The starting design was an antibody Fv directed against nuclear transport factor 2B from seed plants. All structures and effects on binding described here were computed, and none was measured.

Target: MDADALAKAFVEHYYTTFDNNRAGLVNLYQDSSLLTFEGQKIQGAQNIVAKLTSLPFNQCLHSITTVDCQPSSAPNGMLVFVSGNLQLAGEQHALKFSQMFHLLPTPQGSYYVSNDIFRLNYA

Starting design: VH: QVQLVQSGAEVKKPGASVKVSCKASGYTFTDHGINWVRQAPGQGLEWMGWINPRNGNTDYAQKVQGRVTMTADTSTSTAYMDLRSLRSDDTAVYYCARNSKDDDYDYEDVWGQGTTVTVSS VL: DIVMTQTPLSLSVTPGQPASISCKSSQSALYYDRKNYLYWYLQKPGQPPQLLIYEASNRFSGVPDRFSGSGSGTDFTLKISRVEAEDVGIYYCMQDRRRPTTFGQGTKVEIK

The predicted pose of the binder on its target:
């Protein structure tokens, strides 16, 4: 599976899990993982998922507009950049967002999120 | 020049229906939503609903839900509001108003001249 | 629904003097995108409403700079630095943070 196909599959799985079973995202992070969420830095899989489940986004839907992928300087690492819209249940205004993932391989041949940067787009 | 021109005044009896038209010109009709807002004599402004002319999606105020239908004809760049089962408290000036183009912003930047609807026995 | 409350409901102003109108919303007009979905309209006698201020503080095209909007969240203010005869009418605040779109009761501004 080429890198672009792998990145798109990861993105689909990530946001499906976020929108339907957010606690399940813990399986995509590790203790070394770092999330920056709107400028707030959070480290570790448990802390990251605690942050994500505490958001006032009780029910939401991510609609992905673009996915870009590049190899990183880390061995077999991938940089994935996502842009799209986030629709919150009961709200009329969609939120535009961007998110960057740095994916690193696991010994099992899967990937985990080493670095994660999430931003609401204001401009 | 951006302009919304509405149909003329209507006098109706209780129980009848009224259909107000709103013809857009000077811009791409499908790029902007259309709100309908009414104003009873001596009263403030009341939002009635909204339509997306590109796909026909609508959202109606609860007070008129079930009695109103908003449509858009892209071939004529005209929005319509059909209000049924009229009551005397539906007497008002009915305005159409264009949304801003910026994404899903719903503020009204251009208004029609208004259509007076009088409901009396 | 978000209730918009304006004060005062009527204002009589000597020409050239300032005017200030308050608008309070029952729920925040500020959303996660850092925008205040709060708008000010003027309805001159016999005319449809016209937009003055969008997103709490931005003047719409062609609006004189004597009009200014301020505030965030639940408390908003429209100021007219020097009221002119053409400013007579009813001023409405409006929120579009959450449907249904709702207006304040209106503030009638008159020249005395």
């Amino acid at each position: 599976m080429d890198a672009d196909a792998l990145a798109k599959a990861f993105v689909e799985h990530y946001y499906t899990t976020f929108d339907n079973n957010r606690a399940g995202l813990v399986n995509l992070y590790q203790d070394s993982s770092l999330l920056t969420f709107e400028g707030q830095k959070i480290q570790g899989a448990q802390n990251i998922v605690a942050k994500l489940t505490s958001l006032p986004f009780n029910q939401c839907l991510h609609s992905i507009t673009t996915v870009d992928c590049q190899p990183s300087s880390a061995p077999n690492g991938m940089l994935v950049f996502v842009s799209g819209n986030l629709q919150l249940a009961g709200e009329q205004h969609a939120l535009k967002f961007s998110q960057m993932f740095h994916l690193l391989p696991t010994p099992q041949g899967s990937y985990y999120v080493s670095n994660d940067i999430f931003r609401l787009n204001y401009a | 020049q951006v302009q919304l021109v509405q149909s003329g005044a209507e006098v109706k009896k209780p129980g009848a229906s009224v259909k107000v038209s709103c013809k857009a010109s000077g811009y791409t009709f499908t790029d902007h939503g259309i709100n309908w807002v009414r104003q009873a004599p001596g009263q403030g402004l009341e939002w009635m609903g909204w339509i997306n002319p590109r796909n026909g999606n609508t959202d109606y105020a609860q007070k008129v839900q079930g009695r109103v239908t908003m449509t858009a004809d892209t071939s004529t760049s005209t929005a319509y509001m059909d209000l049924r089962s009229l009551r005397s408290d539906d007497t008002a000036v009915y305005y159409c108003a264009r949304n801003s183009k910026d994404d899903d912003y719903d503020y009204e930047d251009v208004w029609g001249q208004g259509t007076t609807v009088t409901v009396s026995s | 629904d978000i209730v918009m409350t304006q004060t005062p409901l009527s204002l009589s102003v000597t020409p050239g003097q300032p005017a200030s109108i308050s608008c309070k919303s029952s729920q925040s007009a500020l959303y996660y995108d850092r925008k205040n979905y709060l708008y000010w309209y003027l309805q001159k006698p016999g005319q449809p409403p016209q937009l003055l201020i969008y997103e709490a503080s931005n003047r719409f095209s062609g609006v004189p700079d004597r009009f200014s909007g301020s505030g965030s969240g639940t408390d908003f203010t429209l100021k007219i630095s020097r009221v002119e005869a053409e400013d007579v009418g009813i001023y409405y605040c409006m929120q579009d943070r959450r449907r249904p779109t709702t207006f304040g009761q209106g503030t009638k501004v008159e020249i005395k």

Residues are numbered sequentially along each chain. The light chain made most of the interface, centred on the target loop containing Glu91, Gln92 and His93. In CDR-L3, Arg97 and Arg98 formed salt bridges with target Glu91, while Asp96 and Arg99 hydrogen-bonded to the loop. In CDR-L1, Tyr31 and Tyr37 lay against target His93, Tyr32 covered a hydrophobic patch around target Leu95, and Arg34 reached target Glu38 and Tyr122. Heavy-chain Asp106, in CDR-H3, added a hydrogen bond to target Gln92.

## Variant 1

Light-chain Y37A removed the ring that rested against target His93. Predicted binding was sharply reduced, and the antibody could not be placed reliably. Alanine probably left a gap where the tyrosine had supported the histidine.

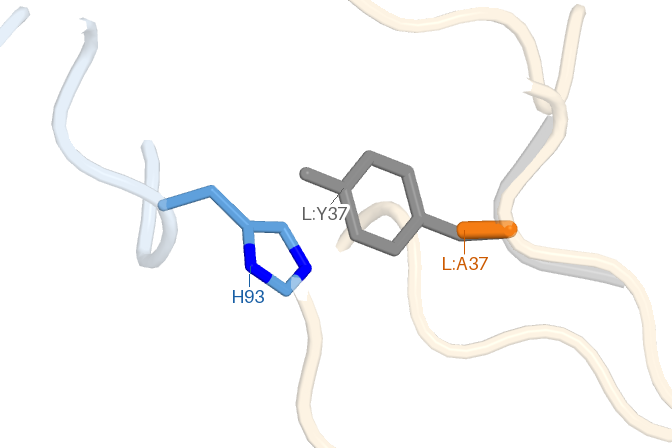
Light-chain Y37A laid onto the earlier pose near target His93, with the old side chain gray, the new one orange and the target blue. Here and below, any dashes link polar atoms that lie close in one sampled model; the text follows the consensus of the predictions, so the two can differ.

## Variant 2

Light-chain D96T replaced an aspartate that bonded to target Gln92 through its side chain and to Gln92 and His93 through its backbone. Predicted binding was essentially unchanged, and the starting design remained the template. Threonine kept only the backbone bond to His93, and heavy-chain Asp106 also let go of Gln92, suggesting that these particular Gln92 bonds were dispensable.

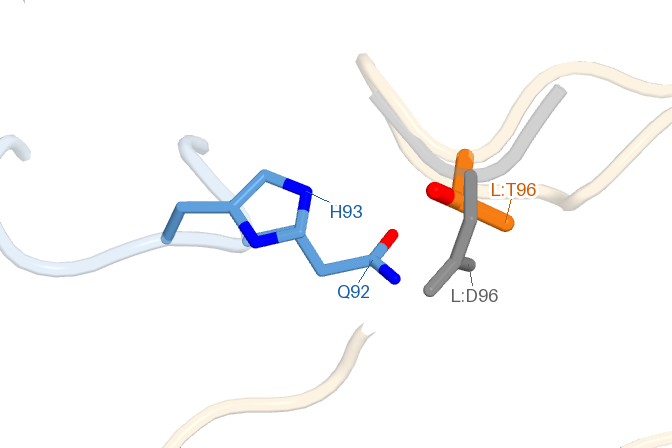
Light-chain D96T beside target Gln92 and His93.

## Variant 3

Heavy-chain D103Q altered a residue that grazed target Lys96, and light-chain R97K altered a salt-bridge partner of target Glu91. The pair scored level with the template and was not kept. The glutamine leaned on Lys96, while the new lysine traded the salt bridge for a backbone bond to target Gln92. Two other bonds to Gln92 disappeared, so gains and losses may have cancelled.

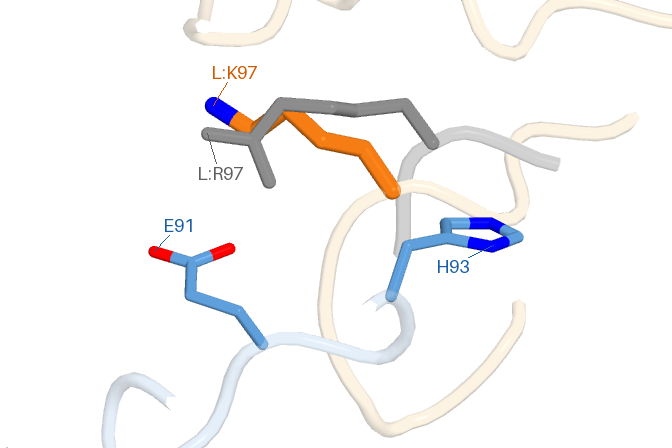
Light-chain R97K with target Glu91 and His93.

## Variant 4

Heavy-chain S100Y and E108I changed two CDR-H3 residues that had no persistent contact with the target. The modelled interface improved, and this variant became the template. Neither new residue engaged the target, and three hydrogen bonds elsewhere were lost, so the contacts did not explain the gain. Either mutation might have helped shape CDR-H3.

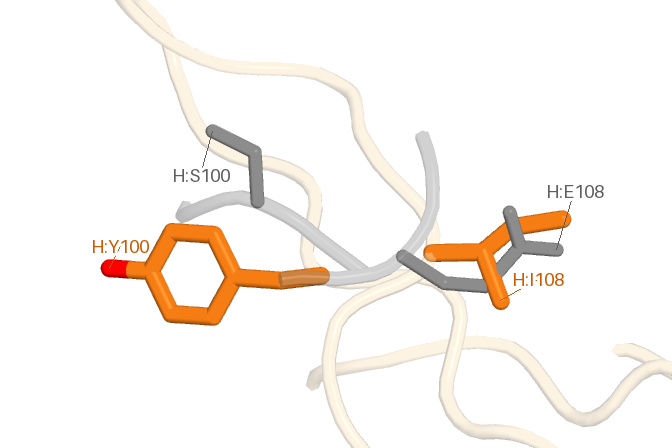
Heavy-chain S100Y and E108I, with no target residue near enough to draw.

## Variant 5

Heavy-chain D103E lengthened an aspartate now salt-bridged to target Lys96, and light-chain Y37T shortened the residue against target His93. The variant scored far below the template and had no dependable pose. The mutations were not separated, but the resemblance to Y37A made loss of the ring the likelier cause.

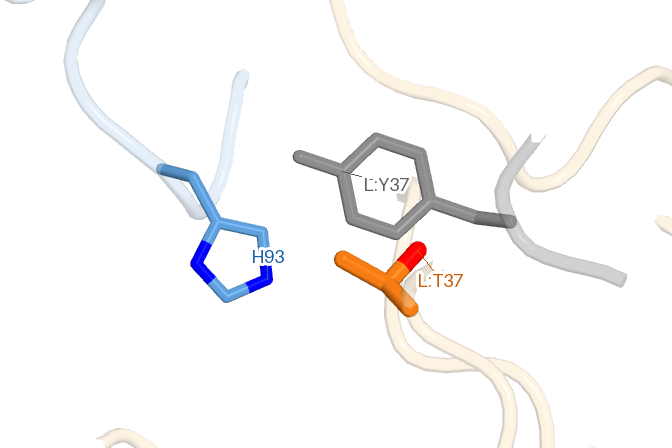
Light-chain Y37T next to target His93.

## Variant 6

Heavy-chain D102N was combined with light-chain Y32R, D96M and T101D. Light-chain Tyr32 had touched target Pro56, Leu88 and Leu95, and light-chain Asp96 had bonded to target Gln92 and His93; the other two made no lasting contact.

The predicted effect was negative. The arginine lost Leu88, the methionine bonded only through its backbone, and light-chain Tyr31 lost its bond to the His93 backbone. A charge on the hydrophobic patch was one plausible cost among the four changes.

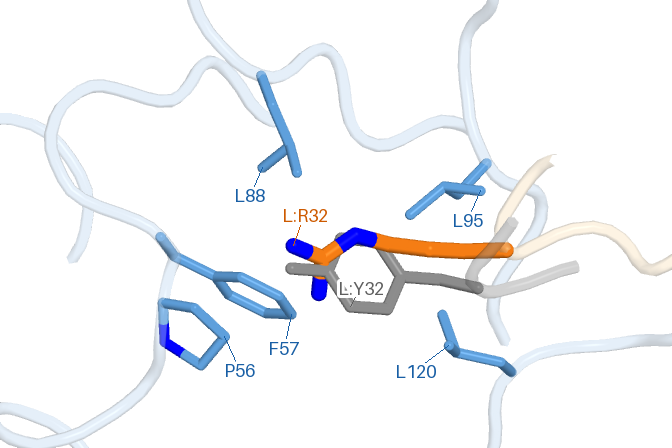
Light-chain Y32R among target Pro56, Phe57, Leu88, Leu95 and Leu120.

## Variant 7

Light-chain Y31W and D33G were made together. The tyrosine had nestled among target Glu91, His93 and Leu95 and bonded to the His93 backbone, whereas the aspartate only brushed target Leu95 and Tyr122. The modelled interface deteriorated severely, leaving the placement uncertain. Tryptophan is larger and lacks the hydroxyl, and glycine can loosen a loop; either could have been responsible.

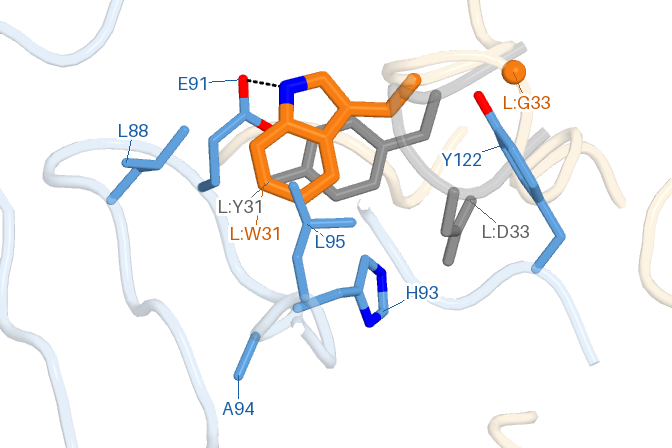
Light-chain Y31W and D33G near target Glu91, His93, Leu95 and Tyr122.

## Variant 8

Light-chain Y32W enlarged the ring on the hydrophobic patch, and light-chain R34T replaced an arginine lying against target Tyr122, near the like charge of target Arg119. Predicted binding stayed about the same, so the template was retained. Tryptophan gained target Phe57 and Leu120 but lost Leu88, and threonine hardly reached Tyr122. Broader packing may have offset the shorter side chain.

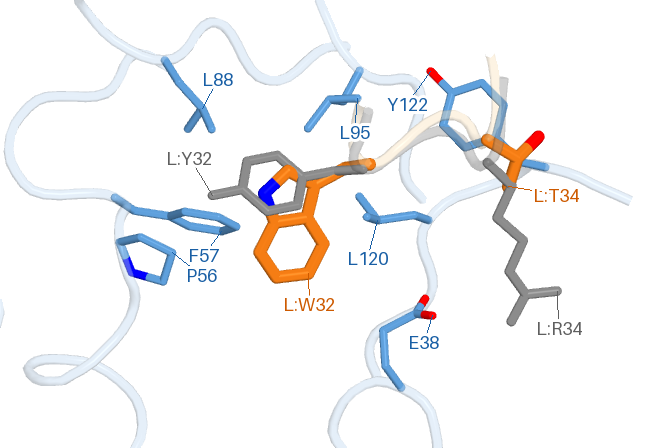
Light-chain Y32W and R34T with target Pro56, Phe57, Leu95, Leu120 and Tyr122.

## Variant 9

Light-chain Y37Q put an amide in place of the ring beside target His93. It scored below the template. Glutamine still touched His93 and added a hydrogen bond to it, while polar contacts elsewhere rearranged. Its reach may explain why it cost less than alanine, yet it apparently could not replace a flat aromatic surface.

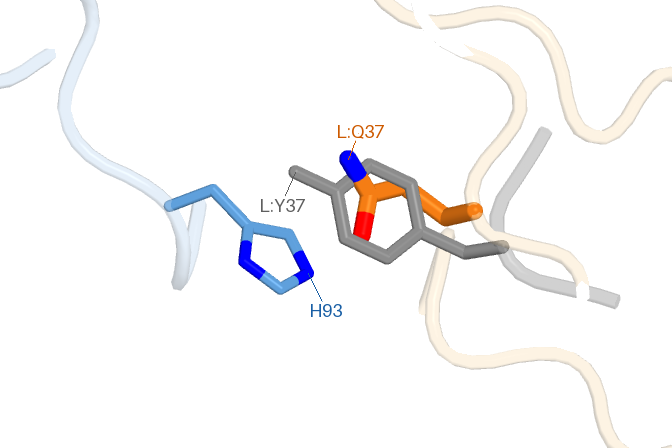
Light-chain Y37Q alongside target His93.

## Variant 10

Light-chain R34I changed only the arginine near target Tyr122 and Arg119. The predicted effect was strongly negative, with no trustworthy pose. A nonpolar side chain may have suited this charged neighbourhood poorly. Threonine had been tolerated alongside Y32W, however, and the contacts did not settle why.

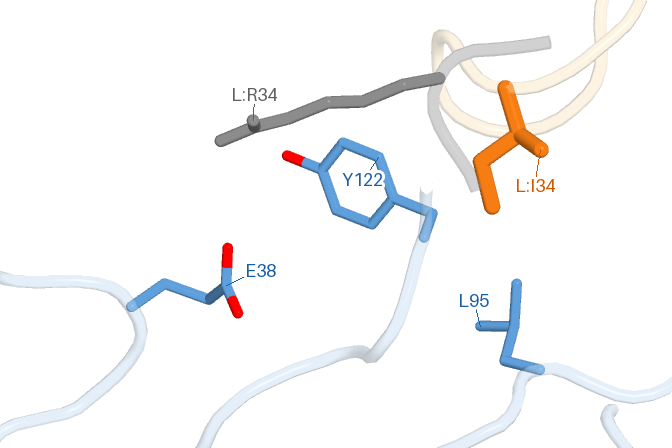
Light-chain R34I near target Glu38, Leu95 and Tyr122.

## Variant 11

Light-chain D96H replaced the aspartate bonded to target Gln92 and, through its backbone, His93. Predicted binding was improved, and the mutation entered the template. Histidine kept just the backbone bond, but new packing appeared between heavy-chain Asp106 and target His93, light-chain Tyr31 and target Leu88, and light-chain Asp33 and target Tyr122. The benefit seemed indirect, perhaps a closer seating of neighbouring loops.

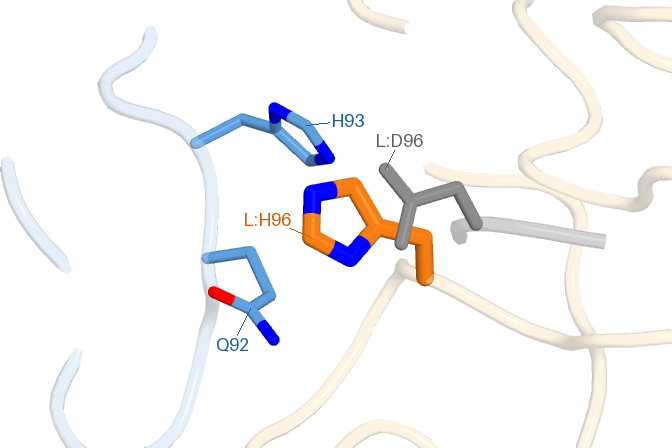
Light-chain D96H beside target Gln92 and His93.

## Variant 12

Light-chain T101D was tried alone, at a threonine that now hydrogen-bonded to target Gln92. The predicted effect was neutral, and the mutation was not carried forward. Aspartate preserved that bond and seemed an equivalent partner for the amide. Extra bonds from light-chain His96 to Gln92 brought no evident benefit.

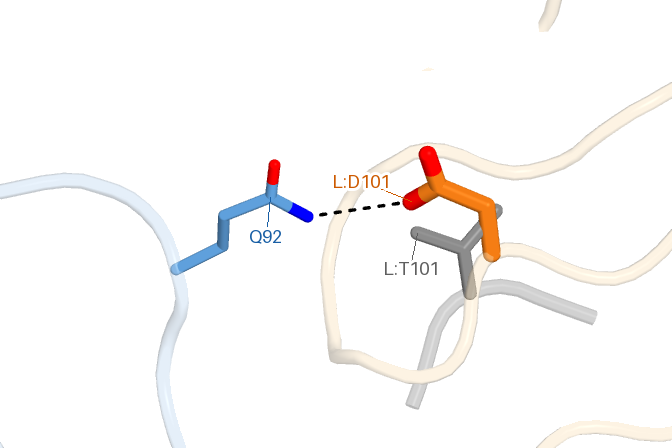
Light-chain T101D with target Gln92.

## Variant 13

This variant carried light-chain Y32V, D33I, H96S and R99Y. On the target, the tyrosine had covered Pro56, Phe57, Leu88 and Leu95, and the aspartate Leu95 and Tyr122. The histidine had bonded to target His93, and the arginine had engaged target Gly90, Glu91 and Gln92.

The modelled interface deteriorated. Valine reached only Leu95 and Tyr122, isoleucine only Tyr122, and the new tyrosine touched Glu91 without bonding to it. Serine kept the His93 bond, but light-chain Tyr31 lost its own. The cost could not be assigned to any one mutation.

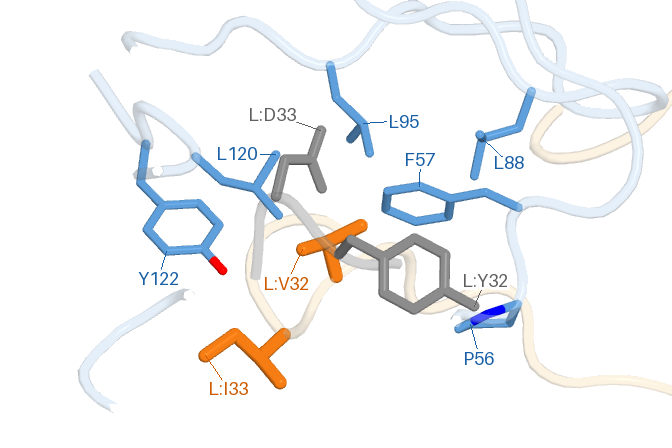
Light-chain Y32V and D33I near target Pro56, Phe57, Leu88, Leu95 and Tyr122.

## Variant 14

Light-chain Y32F, R34G, H96T and R99L changed, respectively, the ring on the hydrophobic patch, the charge near target Arg119, a backbone partner of target His93 and the arginine along target Gly90 to Gln92.

Predicted binding was reduced. Phenylalanine missed target Phe57, glycine only skimmed target Tyr122, and threonine kept the backbone bond. Leucine still touched Gln92 but lost the bonds to Gly90 and Glu91. A looser hold on that loop or a more flexible CDR-L1 may have contributed.

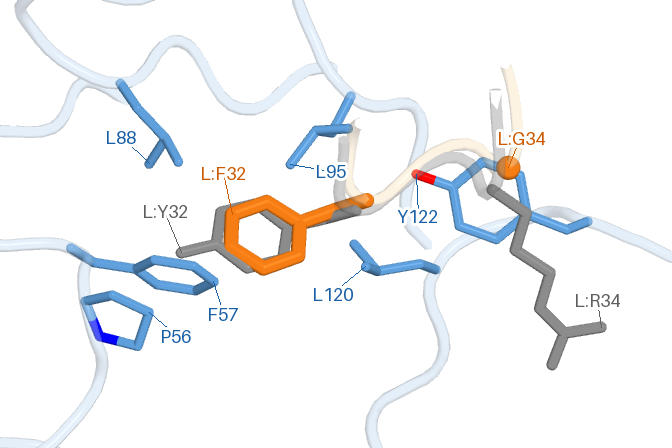
Light-chain Y32F and R34G with target Pro56, Phe57, Leu88, Leu95 and Tyr122.

## Variant 15

Heavy-chain D106Q, at a residue touching and bonding to target His93, accompanied light-chain Y32L, H96D and T101D. Those three positions had contacted the hydrophobic patch, target His93 and target Gln92, respectively.

The variant scored above the template and replaced it. Heavy-chain Gln106 bonded to Gln92 while resting on His93, light-chain Asp96 bonded to both, and light-chain Asp101 bonded to Gln92. The leucine kept only target Leu95. A fuller hydrogen-bond network may have outweighed the lost packing. Credit belonged to the combination, particularly as T101D alone had been neutral and H96D reversed an earlier gain.

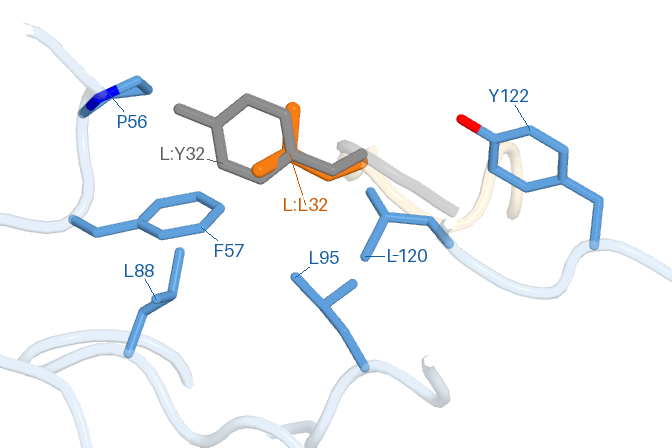
Light-chain Y32L with target Pro56, Phe57, Leu88 and Leu95.

## Variant 16

Light-chain R97D and R98N replaced both arginines salt-bridged to target Glu91. Predicted binding was greatly reduced, and no reliable pose emerged. Removing two positive charges and placing a negative one near the glutamate probably turned attraction into repulsion.

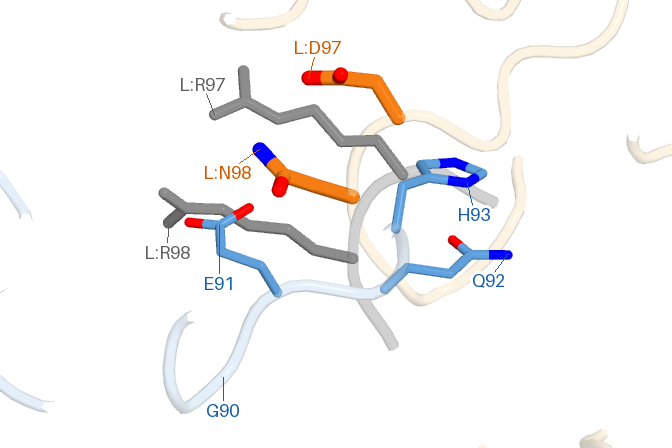
Light-chain R97D and R98N beside target Gly90, Glu91, Gln92 and His93.

## Variant 17

Light-chain L32W, D96L, R97H and R98F replaced the leucine on target Leu95, the aspartate bonded to target Gln92 and His93, and both arginines paired with target Glu91. The variant scored far below the template and could not be placed with confidence. Tryptophan had been tolerated at this position in variant 8, so loss of the salt bridges was the more likely cause.

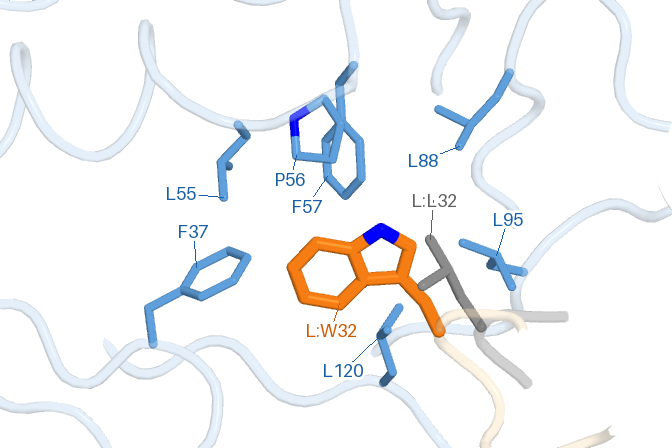
Light-chain L32W among target Pro56, Phe57, Leu88, Leu95 and Leu120.

## Design and interface

Variant 15 was the best overall, scoring far above the start with a confidently predicted interface. It carried heavy-chain S100Y, D106Q and E108I and light-chain Y32L and T101D, with light-chain position 96 back at aspartate.

Final design: VH: QVQLVQSGAEVKKPGASVKVSCKASGYTFTDHGINWVRQAPGQGLEWMGWINPRNGNTDYAQKVQGRVTMTADTSTSTAYMDLRSLRSDDTAVYYCARNYKDDDYQYIDVWGQGTTVTVSS VL: DIVMTQTPLSLSVTPGQPASISCKSSQSALYLDRKNYLYWYLQKPGQPPQLLIYEASNRFSGVPDRFSGSGSGTDFTLKISRVEAEDVGIYYCMQDRRRPDTFGQGTKVEIK

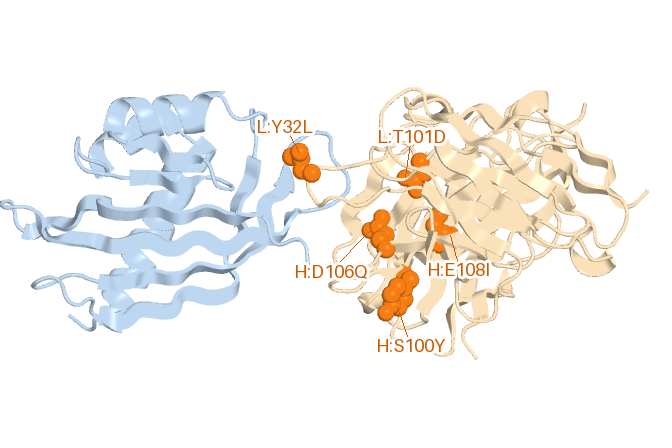
The final complex, with the target pale blue, the binder pale orange and side chains that differ from the start as orange spheres.

The predictions favored a binder that gripped the target loop from Glu91 to His93. Glu91 called for positive charge at light-chain positions 97 and 98, and His93 for the ring of light-chain Tyr37, probably helped by light-chain Tyr31. Polar residues at heavy-chain 106 and light-chain 96, 99 and 101 suited target Gln92 and His93, although more hydrogen bonds did not always help. Light-chain 96, which bonded largely through its backbone, accepted several side chains. At the hydrophobic patch, a leucine at light-chain 32 touching target Leu95 sufficed in the final combination. Away from the target, heavy-chain Tyr100 and Ile108 were favored as a pair.

The predictions argued against shrinking light-chain Tyr37, removing both arginines facing target Glu91, placing isoleucine at light-chain 34, and pairing light-chain Y31W with D33G.